Variants of an antibody Fv against an Oxalobacteraceae response regulatory domain

The binder covered a mostly helical surface of a response regulatory domain-containing protein from Oxalobacteraceae, where charged side chains flank a stretch of alanines and glycines. All structures and outcomes were computed rather than measured, with binding changes reflecting how each predicted interface was rated.

Target: MAESTQILLVEPEPMLRRTVAMTARSLGLSQVHEAASIEAARRMLRARAFHGAVIAVDCVGRGGERRYDLSLVDELRAGGAANGTIPIAIMAEQATAELLHELRDRRISRVILKPFRAKVLLETIEQFGAAGKPRPGLPQRPA

Starting Fv: VH: QVQLVQSGAEVKKPGASVKVSCKAFGYTFLRAAIHWVRQAPGQGLEWVGWIFPGSGTTNYAQKFQGRVTMTRDTSISTAYMELSRLRSDDTAVYYCARTDYSTGVMAIWGQGTMVTVSS VL: DIQMTQSPSSVSASVGDRVTIACRASESISSNLNWYQQRPGKAPQLLIYAASTLQSGVPSRFSGSGSGTDFTLTINSLQPEDFATYYCQQNYSYTRTFGGGTKLEIK

Here is the predicted structure of the unmutated complex.
């Protein structure tokens, strides 16, 4: 039997989070760890290694405007070798030129636009599995 | 060419706060984490935490949680560490260090800032 | 937190000697181990990262080895400028930790 792909999913909106998690689980080969907040995601990242992360980055600015919150991506990359090199897909409503420029420096594997297509999400998850299968406490080589 | 320059020595009384600055030169400030490491006289190195200047994201060692605040001013490429409710055992040299985004290795260090806490 | 134990805490040696410093992690960190040199009154300087990769500008008399939990820094043909304290540091987890240090004294 194939080992389960361990995925961190960070999406604050509960219905979308459920839909994304259900879609990711539909292959039967993934274990999805859901976080409704950055704080929950931090605790999960400290507790175990993942094969990949899907992170929603849209947020609302002080004046109600669209903004992006890349702080969890940066924290994940700075958090040491256990999770610092895993593939990250982000979810966003739009892929502006400014966002895409910032993402190049952050080693993002995929941008998944909302509303997401199941095929795109499942292809992304399959790529996480192909990158190897970390175990809790097993060393990862720096890239 | 890449360097970190820290603020000067501080003398504080117990119960006070101190804010140490770390100004970056010669690289893109927003793209590298700044770590803070301290060293009490005659003692070893102790990790305090880090800040990622691009987002302002921080992570603190549990020992300092609730007493340390790390901030930055991106317009002047400067990181700050503020330590509150100072005690005599907070007497130490405080270093800032920059890491490579891809490796997380603290390769570039500031000159250190001596903070003395005494009555 | 991952505990890092260095030994010995100090060593005296002569110019030209071979010196070996050990570092042990409380759990496996793979090759995510760095070595720093700190001369008196100075900031630490990176010598070795990823257990065995020399930082740019570091003399070839320095070498690192090990993986998992047991690591070694070796200095071949000790020079007067190598008088310093040496620290190992793990880079595996969110919380970085240092070893207690090894003071190298020149006889």
């Amino acid at each position: 039997m194939a080992e389960s792909t361990q995925i961190l999913l960070v999406e604050p909106e509960p219905m979308l989070r459920r839909t994304v998690a259900m879609t990711a689980r539909s292959l039967g080969l993934s274990q999805v760890h859901e976080a409704a907040s950055i704080e929950a995601a931090r605790r999960m990242l400290r507790a175990r290694a993942f094969h990949g992360a899907v992170i929603a980055v849209d947020c609302v600015g002080r004046g109600g405007e669209r903004r992006y919150d890349l702080s969890l991506v940066d924290e994940l990359r700075a958090g040491g070798a256990a999770n610092g090199t895993i593939p990250i897909a982000i979810m966003a409503e739009q892929a502006t030129a400014e966002l895409l420029h910032e993402l190049r420096d952050r080693r993002i594997s995929r941008v998944i636009l909302k509303p997401f297509r199941a095929k795109v999400l499942l292809e992304t998850i399959e790529q996480f599995g192909a990158a190897g299968k970390p175990r809790p406490g097993l060393p990862q080589r720096p890239a | 060419q890449v360097q970190l320059v820290q603020s000067g020595a501080e003398v504080k009384k117990p119960g006070a706060s101190v804010k140490v600055s770390c100004k970056a030169f010669g690289y893109t400030f927003l793209r590298a984490a700044i770590h803070w490491v301290r060293q009490a006289p005659g003692q070893g190195l102790e990790w305090v935490g880090w800040i990622f200047p691009g987002s302002g994201t921080t992570n603190y060692a549990q020992k300092f949680q609730g007493r340390v605040t790390m901030t930055r001013d991106t317009s002047i490429s400067t990181a700050y560490m503020e330590l509150s409710r100072l005690r005599s055992d907070d007497t130490a040299v405080y270093y800032c260090a920059r890491t490579d985004y891809s490796t997380g290795v603290m390769a570039i260090w500031g000159q250190g800032t001596m903070v003395t806490v005494s009555s | 937190d991952i505990q890092m134990t260095q030994s010995p805490s100090s060593v005296s040696a002569s110019v030209g000697d071979r010196v070996t410093i050990a570092c042990r992690a409380s759990e496996s960190i793979s090759s995510n181990l760095n070595w720093y040199q700190q001369r008196p009154g100075k900031a630490p300087q990176l010598l070795i990262y990823a257990a065995s990769t020399l930082q740019s500008g570091v003399p070839s008399r320095f070498s690192g080895s090990g993986s998992g939990t047991d690591f070694t820094l070796t200095i071949n043909s000790l020079q007067p400028e190598d008088f310093a304290t040496y620290y190992c540091q793990q880079n595996y987890s969110y919380t970085r930790t240092f070893g207690g240090g090894t003071k190298l004294e020149i006889k």

HC and LC mark the binder's heavy and light chains, each numbered sequentially; residues without a chain label belong to the target. Each step was compared with the parent, the best design up to that point.

Step 1. HC S55T, HC T57D and LC Y94L replaced a serine grazing S71, a threonine against E75 and a tyrosine against L45, R46 and G79. The variant was predicted to bind far more weakly and was dropped. It had no reliable pose, but repulsion from E75 or loss of the aromatic ring may have contributed.

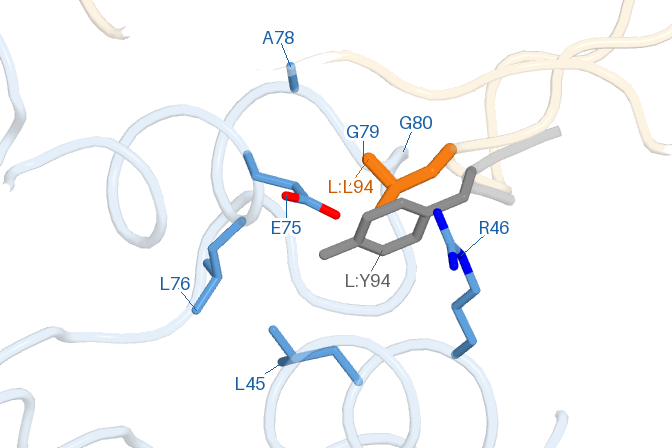
LC Y94L overlaid on the parent's pose, with the old side chain gray, the new one orange and target residues, including L45, R46 and G79, blue. These views use one predicted model apiece and draw its polar contacts as dashes; some don't hold up in repeat predictions, and the text doesn't count them.

Step 2. HC F52Y and LC Y92Q altered a ring resting on D74 and a tyrosine meeting A82 through packing and a backbone hydrogen bond. Predicted binding weakened, so the parent stayed. The pose was too uncertain to show which swap was responsible.

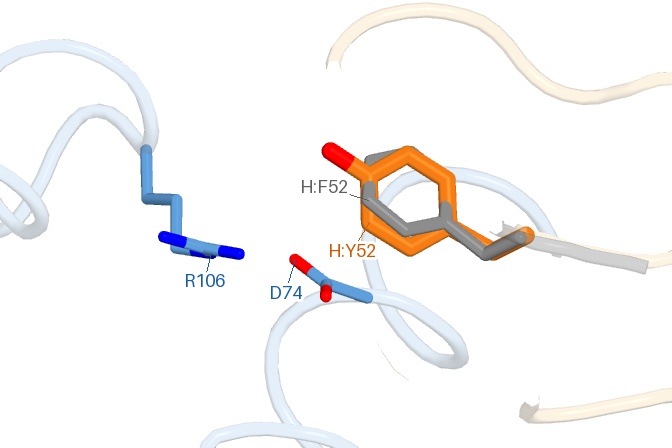
HC F52Y overlaid on the parent's pose near D74 and R106.

Step 3. HC T57S removed a methyl group from the residue against E75, and LC Y94F removed the hydroxyl from the ring against L45, R46 and G79. The pair was predicted to bind more weakly and was discarded. Either small group may have mattered, though no dependable geometry emerged.

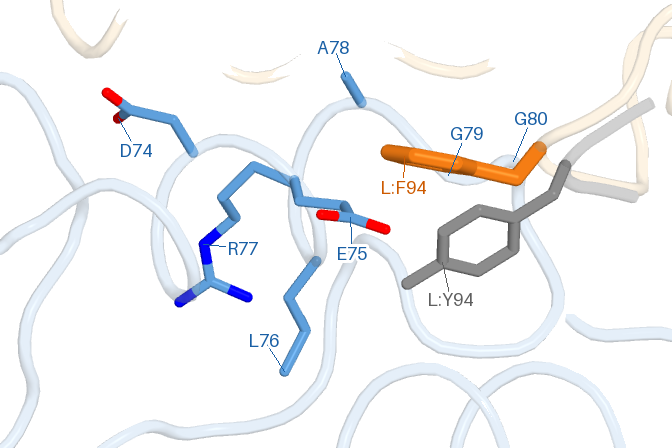
LC Y94F overlaid on the parent's pose near E75, G79 and G80.

Step 4. HC S55N, LC N32V and LC R96L changed residues lightly touching S71, A81 and A78–G80, respectively. Much weaker binding was predicted, and the parent was retained. The variant could not be placed reliably, leaving the loss unexplained.

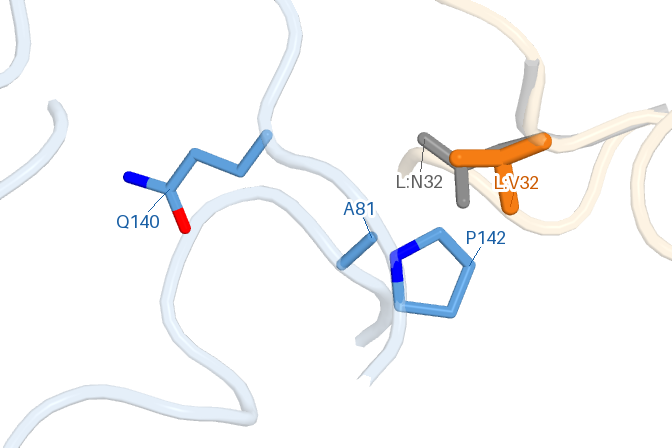
LC N32V overlaid on the parent's pose near A81, Q140 and P142.

Step 5. HC S55T alone added a methyl group to the serine grazing S71. This variant was predicted to bind more tightly and became the parent. The threonine packed against E75 and hydrogen-bonded to it, while HC R31 gained a salt bridge to D74. Branching probably helped orient the hydroxyl, and the loss in step 1 likely involved the other swaps.

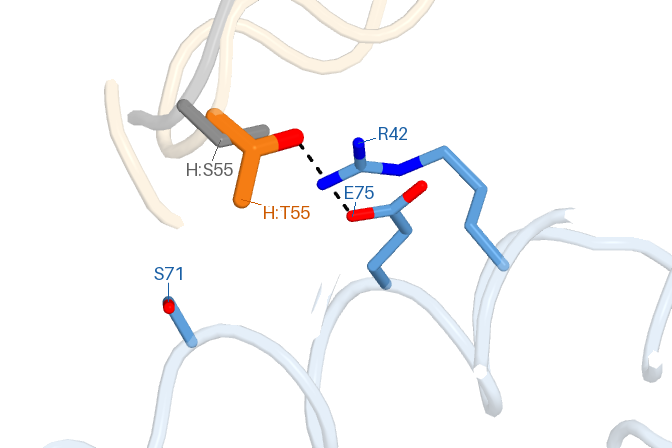
HC S55T near R42, S71 and E75, with the earlier binder overlaid on the new pose.

Step 6. LC N32K and LC Y94W enlarged an asparagine lying against A81 and the ring against L45, R46 and G79. Predicted binding tightened, and both were carried forward. The lysine hydrogen-bonded to T85; the tryptophan contacted L45, R46 and G80 and bonded to the G80 backbone. HC A33 and HC T99 engaged A78, although HC Y101 released D74 and R77. Longer reach may have helped at either position.

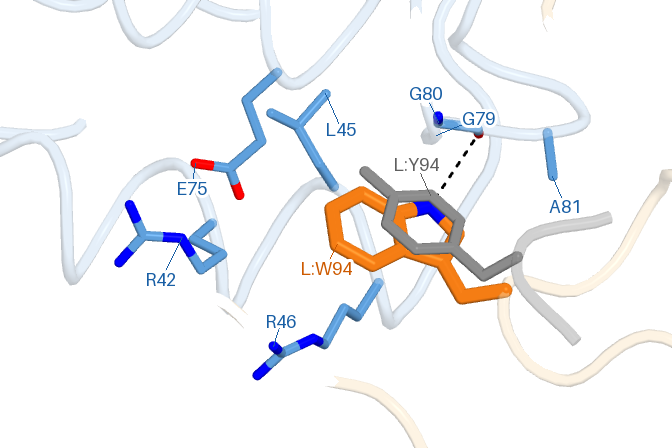
LC Y94W beside L45, R46 and G80.

Step 7. HC Y101K, LC N91I and LC Y92I replaced residues that respectively brushed R107, brushed A81 and A82, and held A82 through packing and a backbone bond. The combination was predicted to bind far more weakly and was set aside. No trustworthy pose resulted, though the shared loss with step 2 suggested a role for the LC Y92 ring.

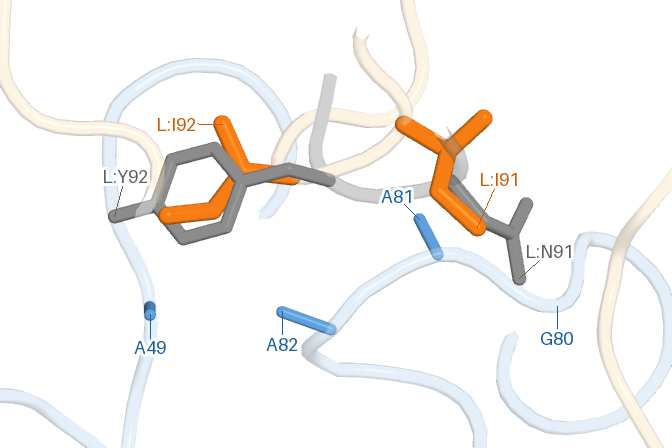
LC N91I and LC Y92I near G80, A81 and A82.

Step 8. HC Y101P replaced the tyrosine skimming R107, while LC W94Y replaced the tryptophan on L45, R46 and G80. Predicted binding fell sharply, leaving the parent in place. Proline only grazed R77 and R107. The new tyrosine covered L45, R46 and G79 without bonding to G80, and HC T99 lost its bond to the A78 backbone. These missing hydrogen bonds may have been costly in this parent.

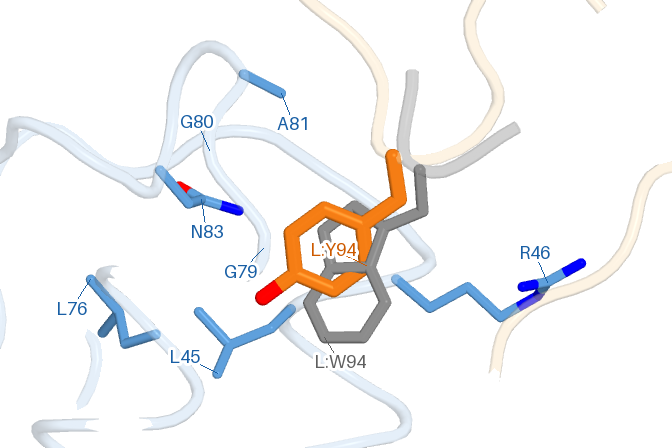
LC W94Y among L45, R46, G79 and G80.

Step 9. HC P53G and HC D100S changed residues without steady target contacts, and HC Y101P again replaced the tyrosine near R107. Together they were predicted to bind more tightly, giving a new parent. The proline backbone bonded to R107, HC S100 grazed R77, and HC R31 formed a salt bridge with D105; HC G53 had no steady contact. The accompanying swaps may have let the loops settle differently around proline.

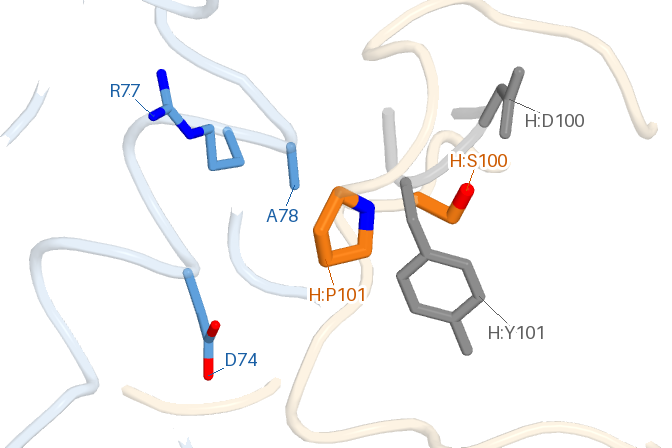
HC Y101P and HC D100S near D74, R77 and A78.

Step 10. HC W50T and HC F52N put small polar groups in place of rings covering G79 and D74, E75 and A78, respectively. The variant, predicted to bind much more weakly, was dropped. Its pose was unresolved, but short side chains probably could not fill the space over glycine and alanine.

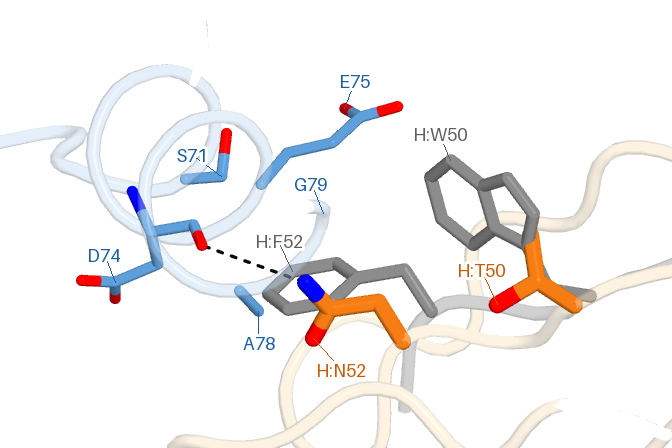
HC W50T and HC F52N near D74, E75, A78 and G79.

Step 11. HC S102G changed a residue whose backbone bonded to R107, and LC S93R changed one brushing A81. Weaker binding was predicted, and neither was kept. Glycine preserved the bond, but neighbouring HC P101 lost its own to R107, and arginine merely skimmed A47 and A81. Added loop flexibility was one possible cause.

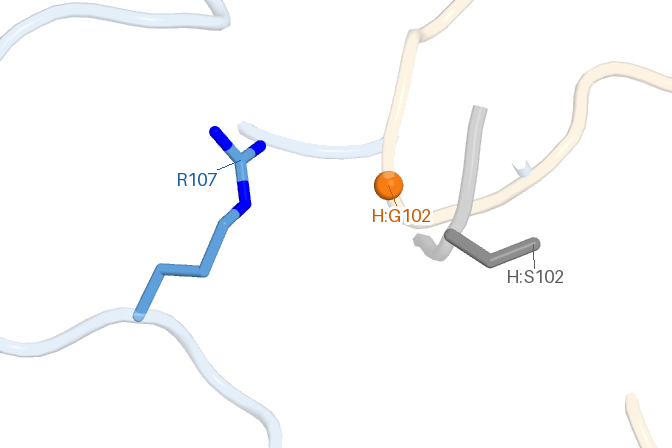
HC S102G beside R107.

Step 12. HC W50R, HC F52V and HC S100V replaced the ring on G79, the ring on D74, E75 and A78, and a serine grazing R77. The parent stood, as this variant was predicted to bind far more weakly. Contacts could not be assigned, but removal of both rings was again a plausible cause.

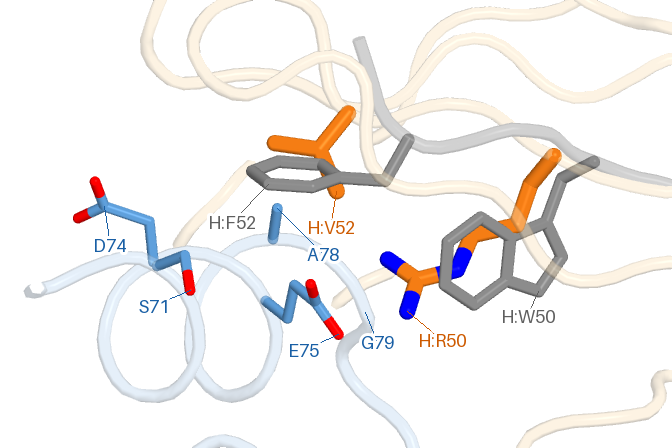
HC W50R and HC F52V near D74, E75, A78 and G79.

Step 13. HC T55S and HC T57D changed threonines bonded to E75, the latter also to R42; LC W94Y changed the ring packed against L45, R46 and G80 and bonded to the L45 and G80 backbones. Predicted binding was far weaker, and the swaps were discarded. Serine bonded to R42 and E75, while tyrosine lay on R46 and A81. Aspartate formed salt bridges with R42 and R46 but approached E39 and E75. That repulsion, with lost HC contacts to R46, A78 and G79, may have outweighed the bridges.

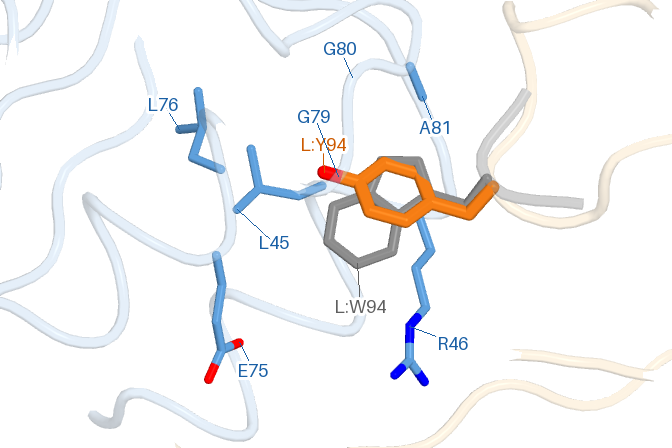
LC W94Y near L45, R46, G80 and A81.

Step 14. HC P101I replaced the proline whose backbone bonded to R107, and LC W94Y replaced the tryptophan on L45, R46 and G80. The variant was predicted to bind more tightly and was kept. Isoleucine retained the R107 bond and added packing on D74 and R77. Tyrosine preserved the ring contacts without the hydrogen bonds, and HC N59 packed against R46. The added packing plausibly compensated, although neither swap was tested alone.

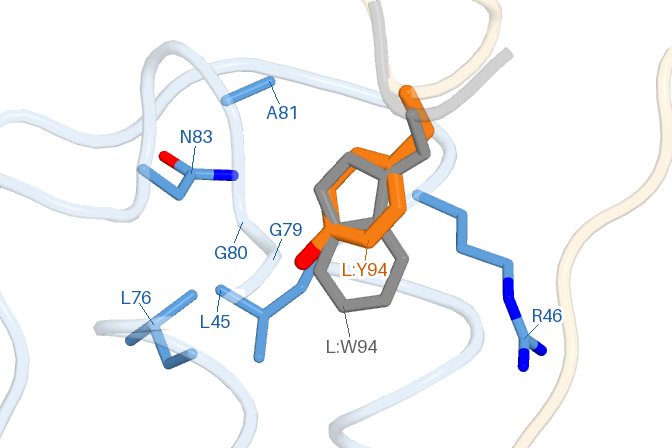
LC W94Y beside L45, R46, G79 and G80.

Step 14 gave the best design, predicted to bind far more tightly than the start, with a confidently modelled interface. It carried HC P53G, HC S55T, HC D100S, HC Y101I and LC N32K.

Final Fv: VH: QVQLVQSGAEVKKPGASVKVSCKAFGYTFLRAAIHWVRQAPGQGLEWVGWIFGGTGTTNYAQKFQGRVTMTRDTSISTAYMELSRLRSDDTAVYYCARTSISTGVMAIWGQGTMVTVSS VL: DIQMTQSPSSVSASVGDRVTIACRASESISSKLNWYQQRPGKAPQLLIYAASTLQSGVPSRFSGSGSGTDFTLTINSLQPEDFATYYCQQNYSYTRTFGGGTKLEIK

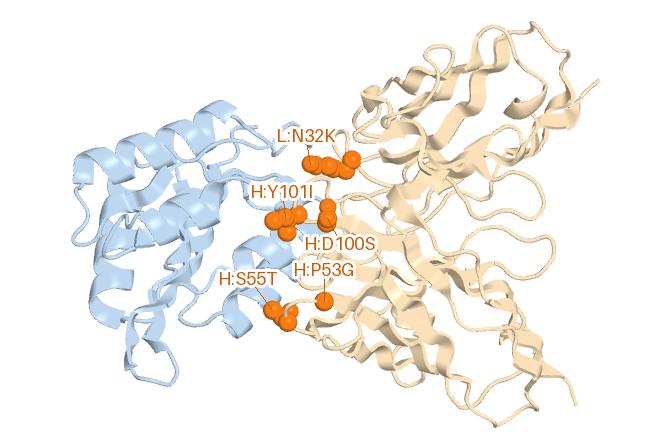
The final complex, with the target pale blue, the binder pale orange and side chains differing from the start as orange spheres.

Overall, the predictions favored aromatic cover around the target's alanine and glycine stretch: HC W50, HC F52, LC Y92, and tyrosine or tryptophan at LC 94, depending on context. Beside E75 they favored neutral threonines at HC 55 and HC 57, with only HC S55T tested in isolation. The preferred design also placed hydrophobic HC I101 against D74 and R77, offered R107 the backbone of HC 101–102, and reached T85 with LC K32. Combinations that removed the rings, put an acid at HC 57 or introduced glycine at HC 102 were disfavored.